The target is a VOC family protein from Gammaproteobacteria.

Target sequence: MKISTYLFFEDQSRAALTFYQQVLGGELEAMMTFADVPESEGLDVPPAYRDRIMHGCLRLENHLLMASDSMPGQPYEGIRGCSITLSPDSMADGERLFAALAEGGRVEMPLAQTFWALRFGSLVDRFGVSWMINCETP

Starting minibinder sequence: GPVEFEVEVANVEGGFRATVLEVEPEGDYYIVKVRIESPKRTETYVLRVPKSQAIEFFRALFALVNEGDLEELLSFLRRFERRRRR

Predicted starting complex, target first:
């Protein structure tokens, strides 16, 4: 059994996955638009949606981070009620990751020592994704 | 044969790939032809996919390729396989 993360954006999946690759590393294994699906009259997708991402995938060392953009006729309500937790291998990596993910977003809890972690903090990034960083390794 | 509008997703770690060769409308369905290439063999599946669920189907298909379990992918494809003779 495997677990992976699938995020939904209104129209920013390409920008978000590209940003996450720059911060986290890994390889973009897919970045397909609705227009990329083979044509035989096309899928019933309005022209304004043709460049939206039907499926994107960032392969990380230990996880898949996938995303896609909203479909026609479905209101987008944002990403709510979840957070992605990173457990960096060092405090230096934790500080780097937190600062990078927070750029253009907002900090919910500043990265600092807590009674359970050498560094803990939380943020919402510029795409509306919530992250927590929990570092227990120097 | 070659298809000018093929879409391919590869799982490098699993050593397999899936190629969407054709998508043809048929009533309320698409007939979707998918080629799976693995180290041991190449197989082609002809699937019957409701138009109303096509986008969700393609997302699920691509996610299964990226997640990289060939047996799960083949099991998924067989559930939607069109009978070759009608």
């Amino acid at each position: 059994m495997k677990i992976s993360t699938y995020l939904f954006f209104e129209d920013q999946s390409r920008a978000a996955l590209t940003f996450y690759q720059q911060v986290l590393g890994g390889e973009l294994e897919a970045m397909m638009t609705f227009a990329d699906v083979p044509e035989s009259e096309g899928l019933d997708v309005p022209p304004a949606y043709r460049d939206r991402i039907m499926h994107g995938c960032l392969r990380l060392e230990n996880h898949l981070l996938m995303a896609s953009d909203s479909m026609p006729g479905q209101p987008y309500e944002g990403i709510r009620g979840c957070s992605i937790t990173l457990s960096p291998d060092s405090m230096a990596d934790g500080e780097r990751l937190f600062a990078a993910l927070a750029e253009g977003g907002r900090v919910e809890m500043p990265l600092a020592q807590t009674f359970w972690a050498l560094r803990f903090g939380s943020l919402v990034d510029r795409f509306g994704v919530s992250w927590m960083i929990n570092c227990e390794t120097p | 044969g070659p298809v000018e509008f093929e879409v391919e997703v590869a799982n490098v770690e699993g050593g397999f790939r899936a190629t969407v060769l054709e998508v043809e409308p048929e009533g309320d369905y698409y007939i979707v032809k998918v080629r799976i290439e693995s180290p041991k063999r190449t197989e082609t599946y002809v699937l019957r996919v409701p138009k109303s669920q096509a986008i969700e189907f393609f997302r699920a298909l691509f996610a299964l390729v990226n997640e990289g379990d060939l047996e799960e992918l083949l099991s998924f494809l067989r559930r939607f396989e069109r009978r070759r003779r009608r």

All structures and binding effects described here are computed, not measured.

## Trial 1: Glu56→Asn/Arg59→Asn

With Glu56→Asn/Arg59→Asn, the binder scores below the starting design, which is kept. Both positions lie in its first helix. Glu56 only grazes target Met71, but binder Arg59 hydrogen-bonds to target Ser68 and the backbones of Met54 and Asp69. The variant cannot be placed reliably on the target, plausibly because asparagine is too short to keep that network.

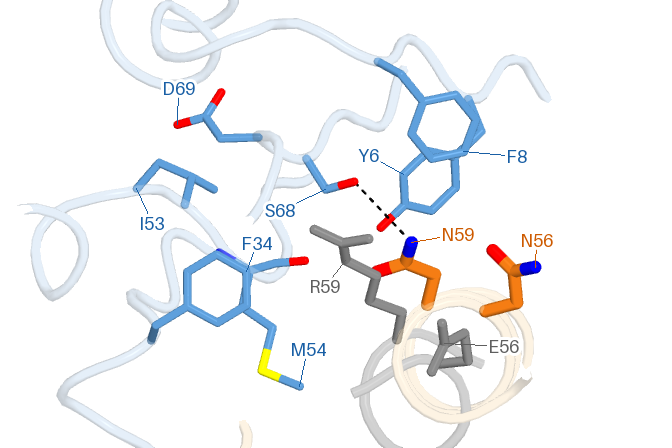
Binder Glu56→Asn/Arg59→Asn near target Met54, Ser68 and Asp69, with old side chains gray, new ones orange and target residues blue. The close-ups each come from a single predicted structure, whose polar contacts are dashed; the text goes by what most predictions agree on, which may be fewer bonds.

## Trial 2: Val3→Gly/Glu24→Arg/Asn66→His

Val3→Gly/Glu24→Arg/Asn66→His leaves predicted binding essentially unchanged and is not adopted. On the helix, His66 preserves the asparagine's hydrogen bond to target His55 and its packing against Cys57, suggesting that another polar side chain can serve here. Loop position 3 makes no lasting contact, Arg24 on the second strand brushes target Ser40, and binder Glu13 loses its salt bridge to target Arg59.

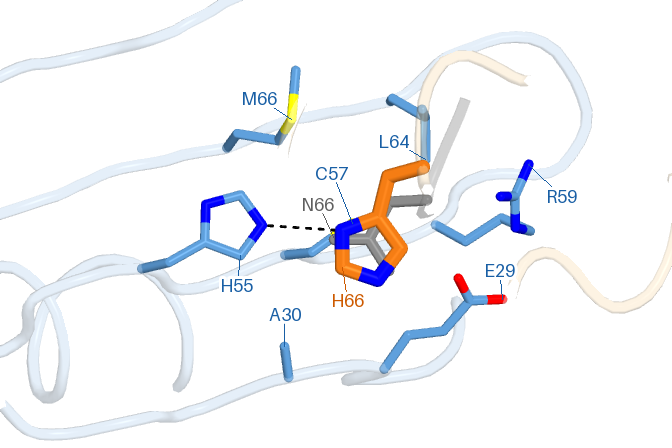
Binder Asn66→His beside target His55, Cys57 and Arg59.

## Trial 3: Val20→Leu/Phe62→Ser/Glu67→Met

Predicted binding is reduced by Val20→Leu/Phe62→Ser/Glu67→Met, so the starting design stays. In that design, strand residue Val20 rests on target Pro38, while helix residues Phe62 and Glu67 meet target Met32 and His55, and Ser4 and Leu64, respectively. The variant's contacts are uncertain. Losing the large Phe62 ring is a likely cost, though the three effects cannot be separated.

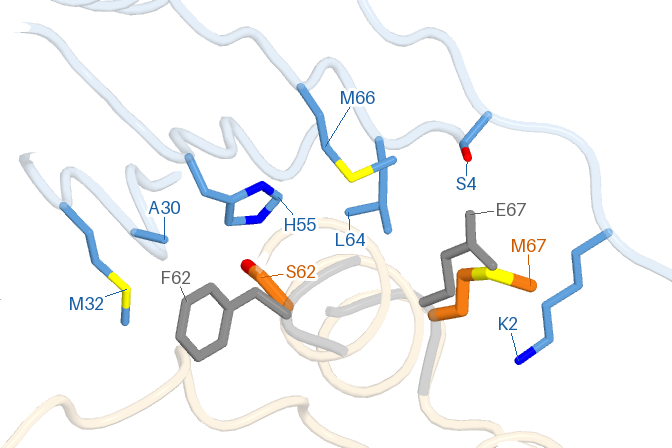
Binder Phe62→Ser/Glu67→Met, overlaid on the earlier design's pose, near target Ser4, Met32, His55 and Leu64.

## Trial 4: Gly1→Ser/Val9→Leu

Gly1→Ser/Val9→Leu scores above the start and becomes the best design so far. On the first strand, Val9 packs against target Met32, whereas the longer leucine lightly touches Glu29, Ala30 and Met32. That wider reach may help, since position 1 makes no stable contact either way. Binder Tyr30 loses its hydrogen bond to the backbone of target Gly42.

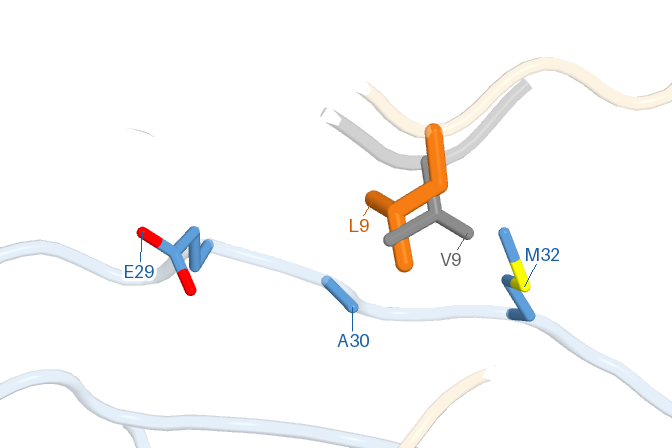
Binder Val9→Leu beside target Glu29, Ala30 and Met32.

## Trial 5: Glu13→Asp/Ile55→Ala

Glu13→Asp/Ile55→Ala reduces predicted binding and is dropped. Beforehand, loop residue Glu13 pairs with target Arg59, and helix residue Ile55 sits against target Phe34, Leu43 and Met71. No dependable bound structure emerges with the shorter side chains. Alanine probably leaves that hydrophobic patch poorly covered, although the aspartate may also contribute.

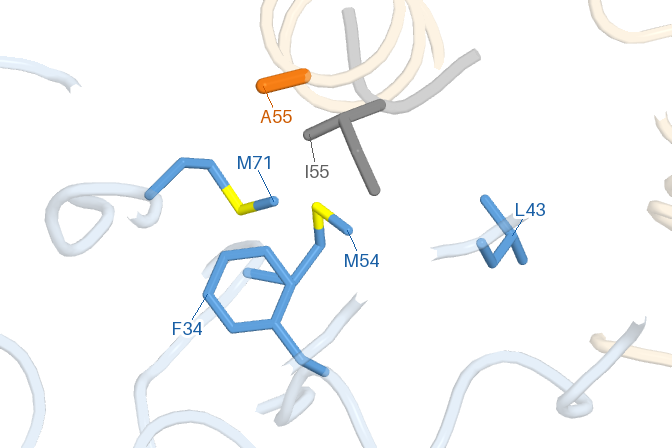
Binder Ile55→Ala among target Phe34, Leu43 and Met71.

## Trial 6: Val7→Ile/Phe62→Tyr/Asn66→Val

The variant Val7→Ile/Phe62→Tyr/Asn66→Val scores far below the best design so far and is discarded. Strand residue Val7 and helix residue Phe62 both lean on target Met32, and both grow larger. Valine at 66 cannot make the asparagine's side-chain hydrogen bonds to target Glu29 and His55. With the variant's placement unresolved, crowding and lost polar contacts are both possible causes.

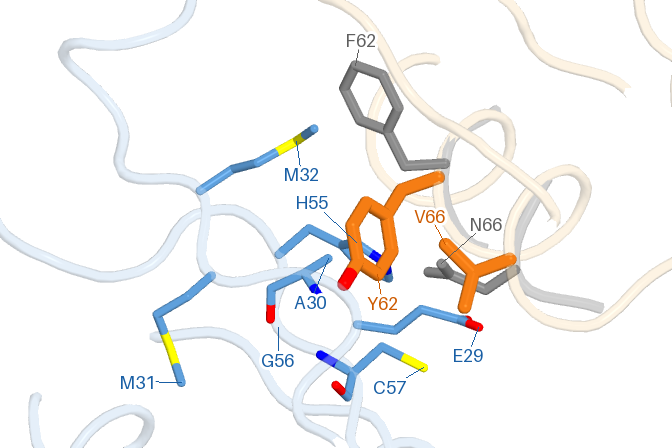
Binder Phe62→Tyr/Asn66→Val, superimposed on the earlier design's pose, near target Glu29, Met32 and His55.

## Trial 7: Ile55→Lys/Phe58→Arg/Phe62→Trp

Predicted binding is sharply reduced with Ile55→Lys/Phe58→Arg/Phe62→Trp, and none is kept. The original helix residues cover a largely nonpolar target surface: Ile55 on Phe34, Leu43 and Met71, Phe58 on Val37 and Met54, and Phe62 on Met32, Met54 and His55. The variant finds no convincing fit. Two new charges and a bulkier ring may together be more than this surface accepts.

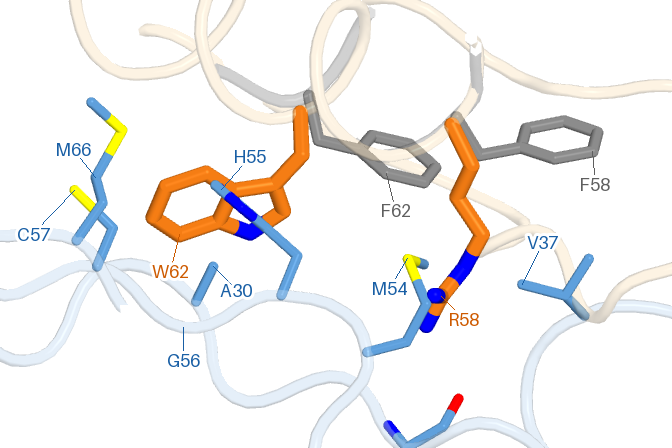
Binder Phe58→Arg/Phe62→Trp, overlaid on the earlier design's pose, near target Val37, Met54 and His55.

## Trial 8: Leu9→Lys/Phe58→Trp/Arg59→Met

Leu9→Lys/Phe58→Trp/Arg59→Met scores far below the best design so far, which stands. Methionine cannot reproduce the hydrogen bonds from binder Arg59 to target Met54, Ser68 and Asp69. Tryptophan needs more room by target Val37, and lysine puts a charge where leucine meets Ala30 and Met32. Any of these could matter, as the new complex is too uncertain to inspect.

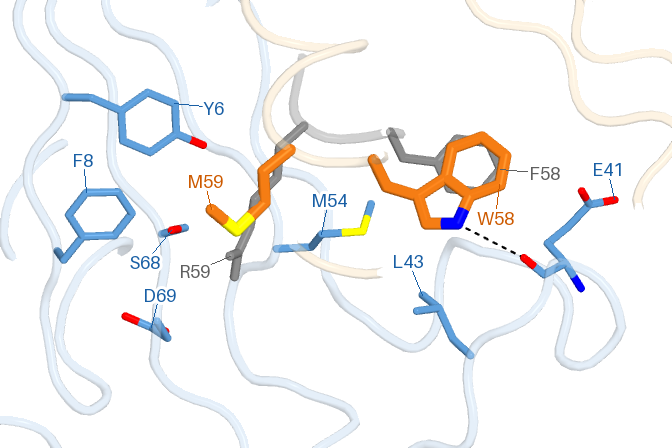
Binder Phe58→Trp/Arg59→Met near target Leu43, Met54, Ser68 and Asp69.

## Trial 9: Phe62→Val/Asn66→Asp

Phe62→Val/Asn66→Asp greatly reduces predicted binding and is set aside. No clear binding mode results. Valine presumably cannot span target Met32, Met54 and His55 as the ring does, and aspartate may be repelled by target Glu29, a hydrogen-bond partner of binder Asn66.

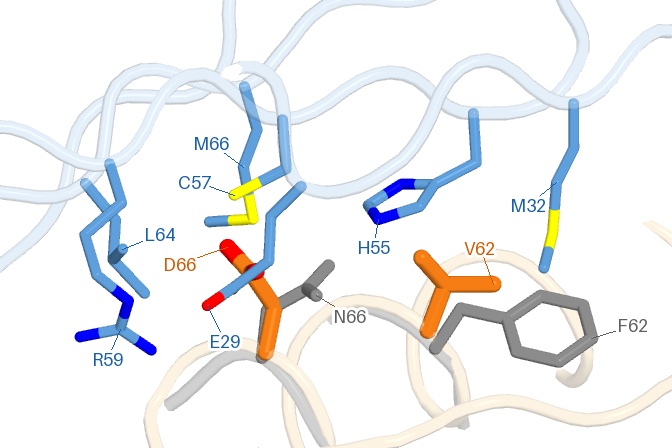
Binder Phe62→Val/Asn66→Asp, placed on the earlier design's pose, near target Glu29, Met32 and His55.

## Trial 10: Glu13→Arg/Ala54→Ile/Asn66→Ser

With Glu13→Arg/Ala54→Ile/Asn66→Ser, predicted binding is improved, and all three carry forward. On the helix, Ile54 reaches target Leu43 where alanine had no stable contact, and Ser66 keeps the hydrogen bond to target His55. Arg13 trades a salt bridge for packing against target Arg59, despite their like charges.

Elsewhere, binder Val20 and Val23 gain contacts with target Pro38 and Ser40, while binder Tyr30 and Arg59 lose hydrogen bonds to target Ser40 and Met54. The added packing may outweigh these losses, but no single substitution can be credited.

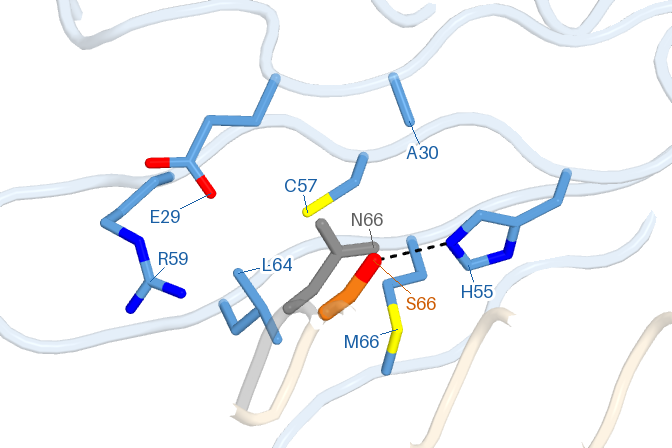
Binder Asn66→Ser beside target Glu29, His55 and Cys57.

## Trial 11: Phe62→Leu/Glu67→Asp/Asp69→Tyr

A design carrying Phe62→Leu/Glu67→Asp/Asp69→Tyr scores far below the best design so far and is not retained. Its position on the target is poorly defined. Leucine is hydrophobic but lacks the flat face that Phe62 offers target Met32, Met54 and His55, and aspartate may fall short of target Ser4, which Glu67 hydrogen-bonds. The binder's loop residue Asp69 has no persistent contact to lose.

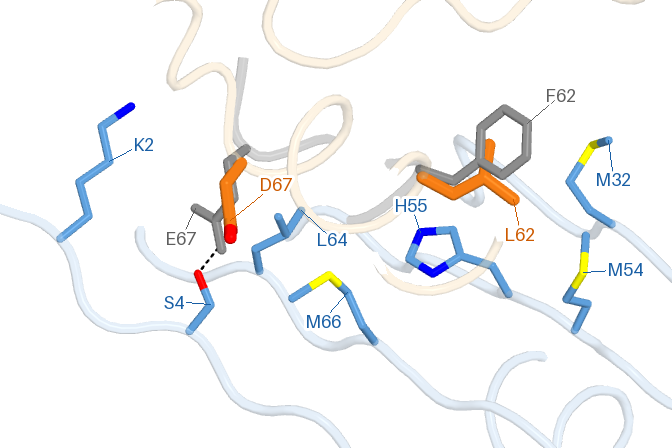
Binder Phe62→Leu/Glu67→Asp near target Ser4, Met32, His55 and Leu64.

## Trial 12: Val3→Ser/Glu4→Arg/Phe58→Tyr

Val3→Ser/Glu4→Arg/Phe58→Tyr scores above the best design so far and replaces it. Tyr58 retains the aromatic packing against target Val37 and Met54. In the opening loop, Ser3 now skims target Glu39 and position 4 stays out of steady contact, while binder Arg59 gains packing against target Phe8. These small shifts do not single out a cause.

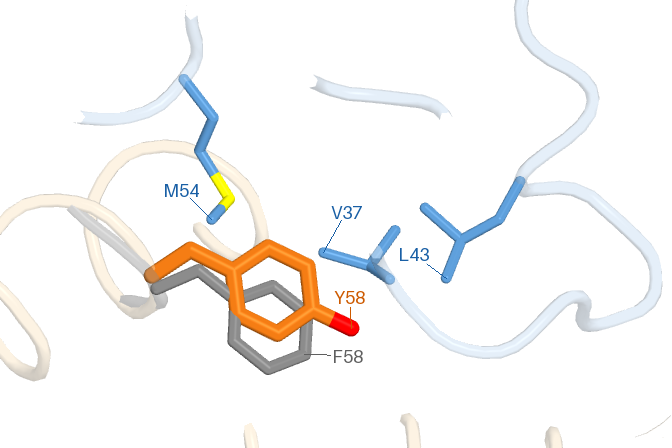
Binder Phe58→Tyr among target Val37, Leu43 and Met54.

## Trial 13: Val20→Ile/Ile54→Asp/Glu67→Gln

After Val20→Ile/Ile54→Asp/Glu67→Gln, predicted binding is strongly reduced, and the set is dropped. Ile20 still meets target Pro38, but Asp54 only grazes target Gly42 and Leu43. A carboxylate replacing hydrophobic packing beside that leucine is a plausible penalty. Other changes may add to it: Gln67 exchanges the hydrogen bond to target Ser4 for a backbone one to Lys2, and binder Val23 loses its backbone hydrogen bond to target Ser40.

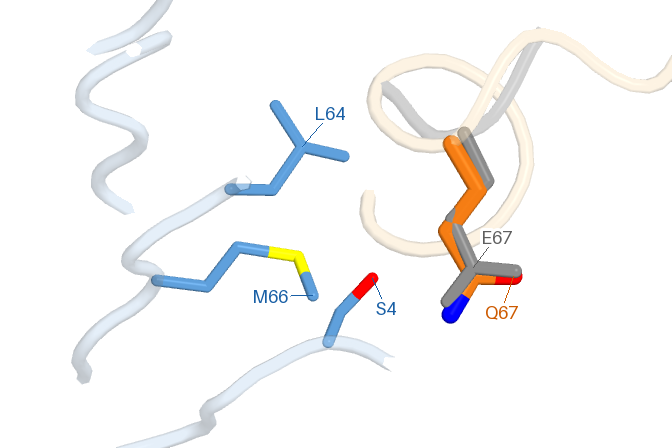
Binder Glu67→Gln beside target Ser4, Leu64 and Met66.

## Trial 14: Val12→Lys/Gly14→Ala/Glu67→Met

Val12→Lys/Gly14→Ala/Glu67→Met improves predicted binding and is carried forward. Met67 gives up the hydrogen bond to target Ser4 and settles against Leu64 and Met66, suitable partners for a flexible nonpolar chain. Loop positions 12 and 14 make no lasting contact before or after, though indirect effects are possible. Methionine's acceptance here suggests that the loss in trial 3 came from its companion substitutions.

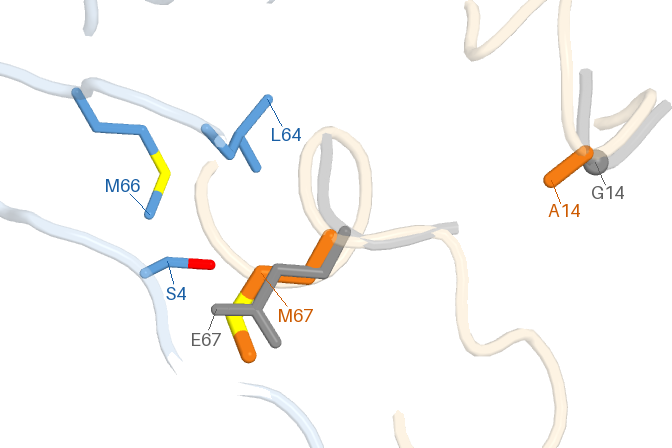
Binder Gly14→Ala/Glu67→Met with target Ser4, Leu64 and Met66.

## Trial 15: Phe5→Arg/Ile55→Arg

The pair Phe5→Arg/Ile55→Arg scores above the best design so far and takes its place. Loop position 5 touches target Pro38 only lightly with either residue. Arg55 keeps the packing against target Phe34 and Met71 and adds a hydrogen bond to the Leu43 backbone. Its long stem appears to stand in for isoleucine while its tip finds a polar partner, so positive charge at 55 is unlikely to explain trial 7 alone.

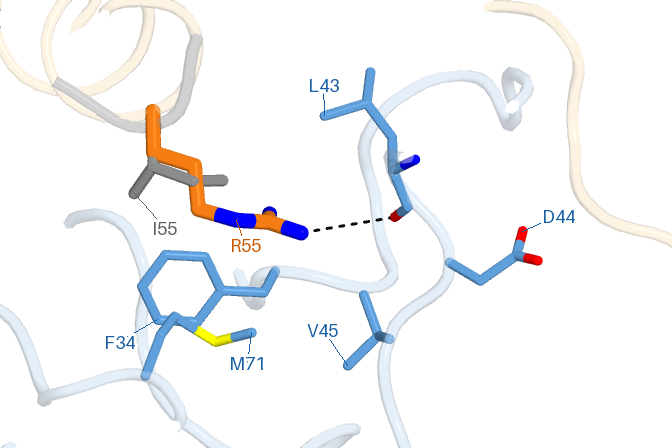
Binder Ile55→Arg among target Phe34, Leu43 and Met71.

## Trial 16: Leu9→Ala/Glu24→Arg/Phe62→Tyr

Predicted binding is greatly reduced by Leu9→Ala/Glu24→Arg/Phe62→Tyr, which is discarded. Ala9 loses the leucine's packing against target Ala30 and scarcely reaches Met32. Position 24 still brushes target Ser40, and Tyr62 keeps the phenylalanine's partners. Lost strand packing and a poorly accommodated hydroxyl may both count, but the contacts do not explain the size of the drop.

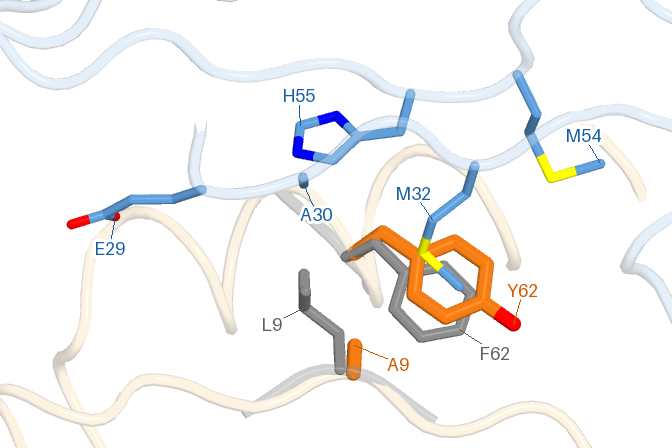
Binder Leu9→Ala/Phe62→Tyr near target Ala30, Met32, Met54 and His55.

## Trial 17: Leu9→Val/Ile54→Phe

Leu9→Val/Ile54→Phe scores below the best design so far and is not kept. Phe54 contacts target Val37 as well as Leu43, and binder Val7 and Tyr58 gain contacts with target Pro38 and Asp36. Val9, however, loses target Met32 and only skims Ala30. This fits a preference for leucine at 9, as in trial 4, although the larger ring at 54 may carry its own cost.

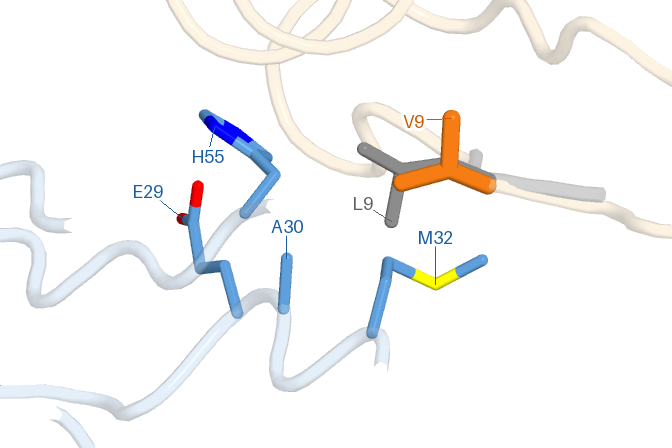
Binder Leu9→Val beside target Glu29, Ala30 and Met32.

## The final design

The best design overall comes from trial 15 and combines the substitutions of trials 4, 10, 12, 14 and 15. It scores far above the start, with a confidently predicted interface.

Final sequence: SPSRREVELANKRAGFRATVLEVEPEGDYYIVKVRIESPKRTETYVLRVPKSQIREFYRALFALVSMGDLEELLSFLRRFERRRRR

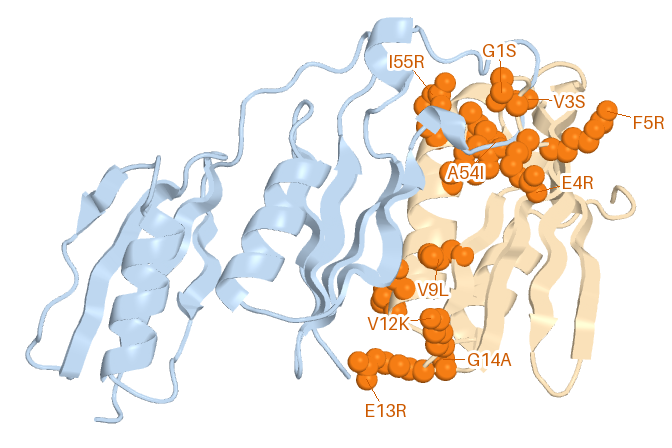
The whole final complex, with the target pale blue, the binder pale orange and side chains that differ from the start as orange spheres.

## What this target wants from a binder

The predictions favor a binder helix that covers the target's nonpolar surface and adds hydrogen bonds around it. Its packing comes from isoleucine at 54 against target Leu43, tyrosine or phenylalanine at 58 against Val37 and Met54, phenylalanine at 62 against Met32, Met54 and His55, and methionine at 67 against Met66. Arginine suits binder positions 55 and 59, where it both packs and hydrogen-bonds, reaching the target's Leu43 backbone and Ser68 respectively. Binder position 66 accepts serine, asparagine or histidine as a partner for target His55.

Beside the helix, the predictions favor leucine at binder position 9, over target Ala30 and Met32. Binder Val7, Val20, Val23 and Tyr30 line the target stretch from Asp36 to Leu43. A salt bridge from binder position 13 appears dispensable.

The clearest thing to avoid is replacing binder Phe62: every variant that does so has reduced predicted binding, though always alongside other substitutions. With the same caveat, the predictions disfavor replacing binder Arg59, a shorter or charged residue at 9, aspartate at 54, alanine at 55, arginine or tryptophan at 58, and valine or aspartate at 66.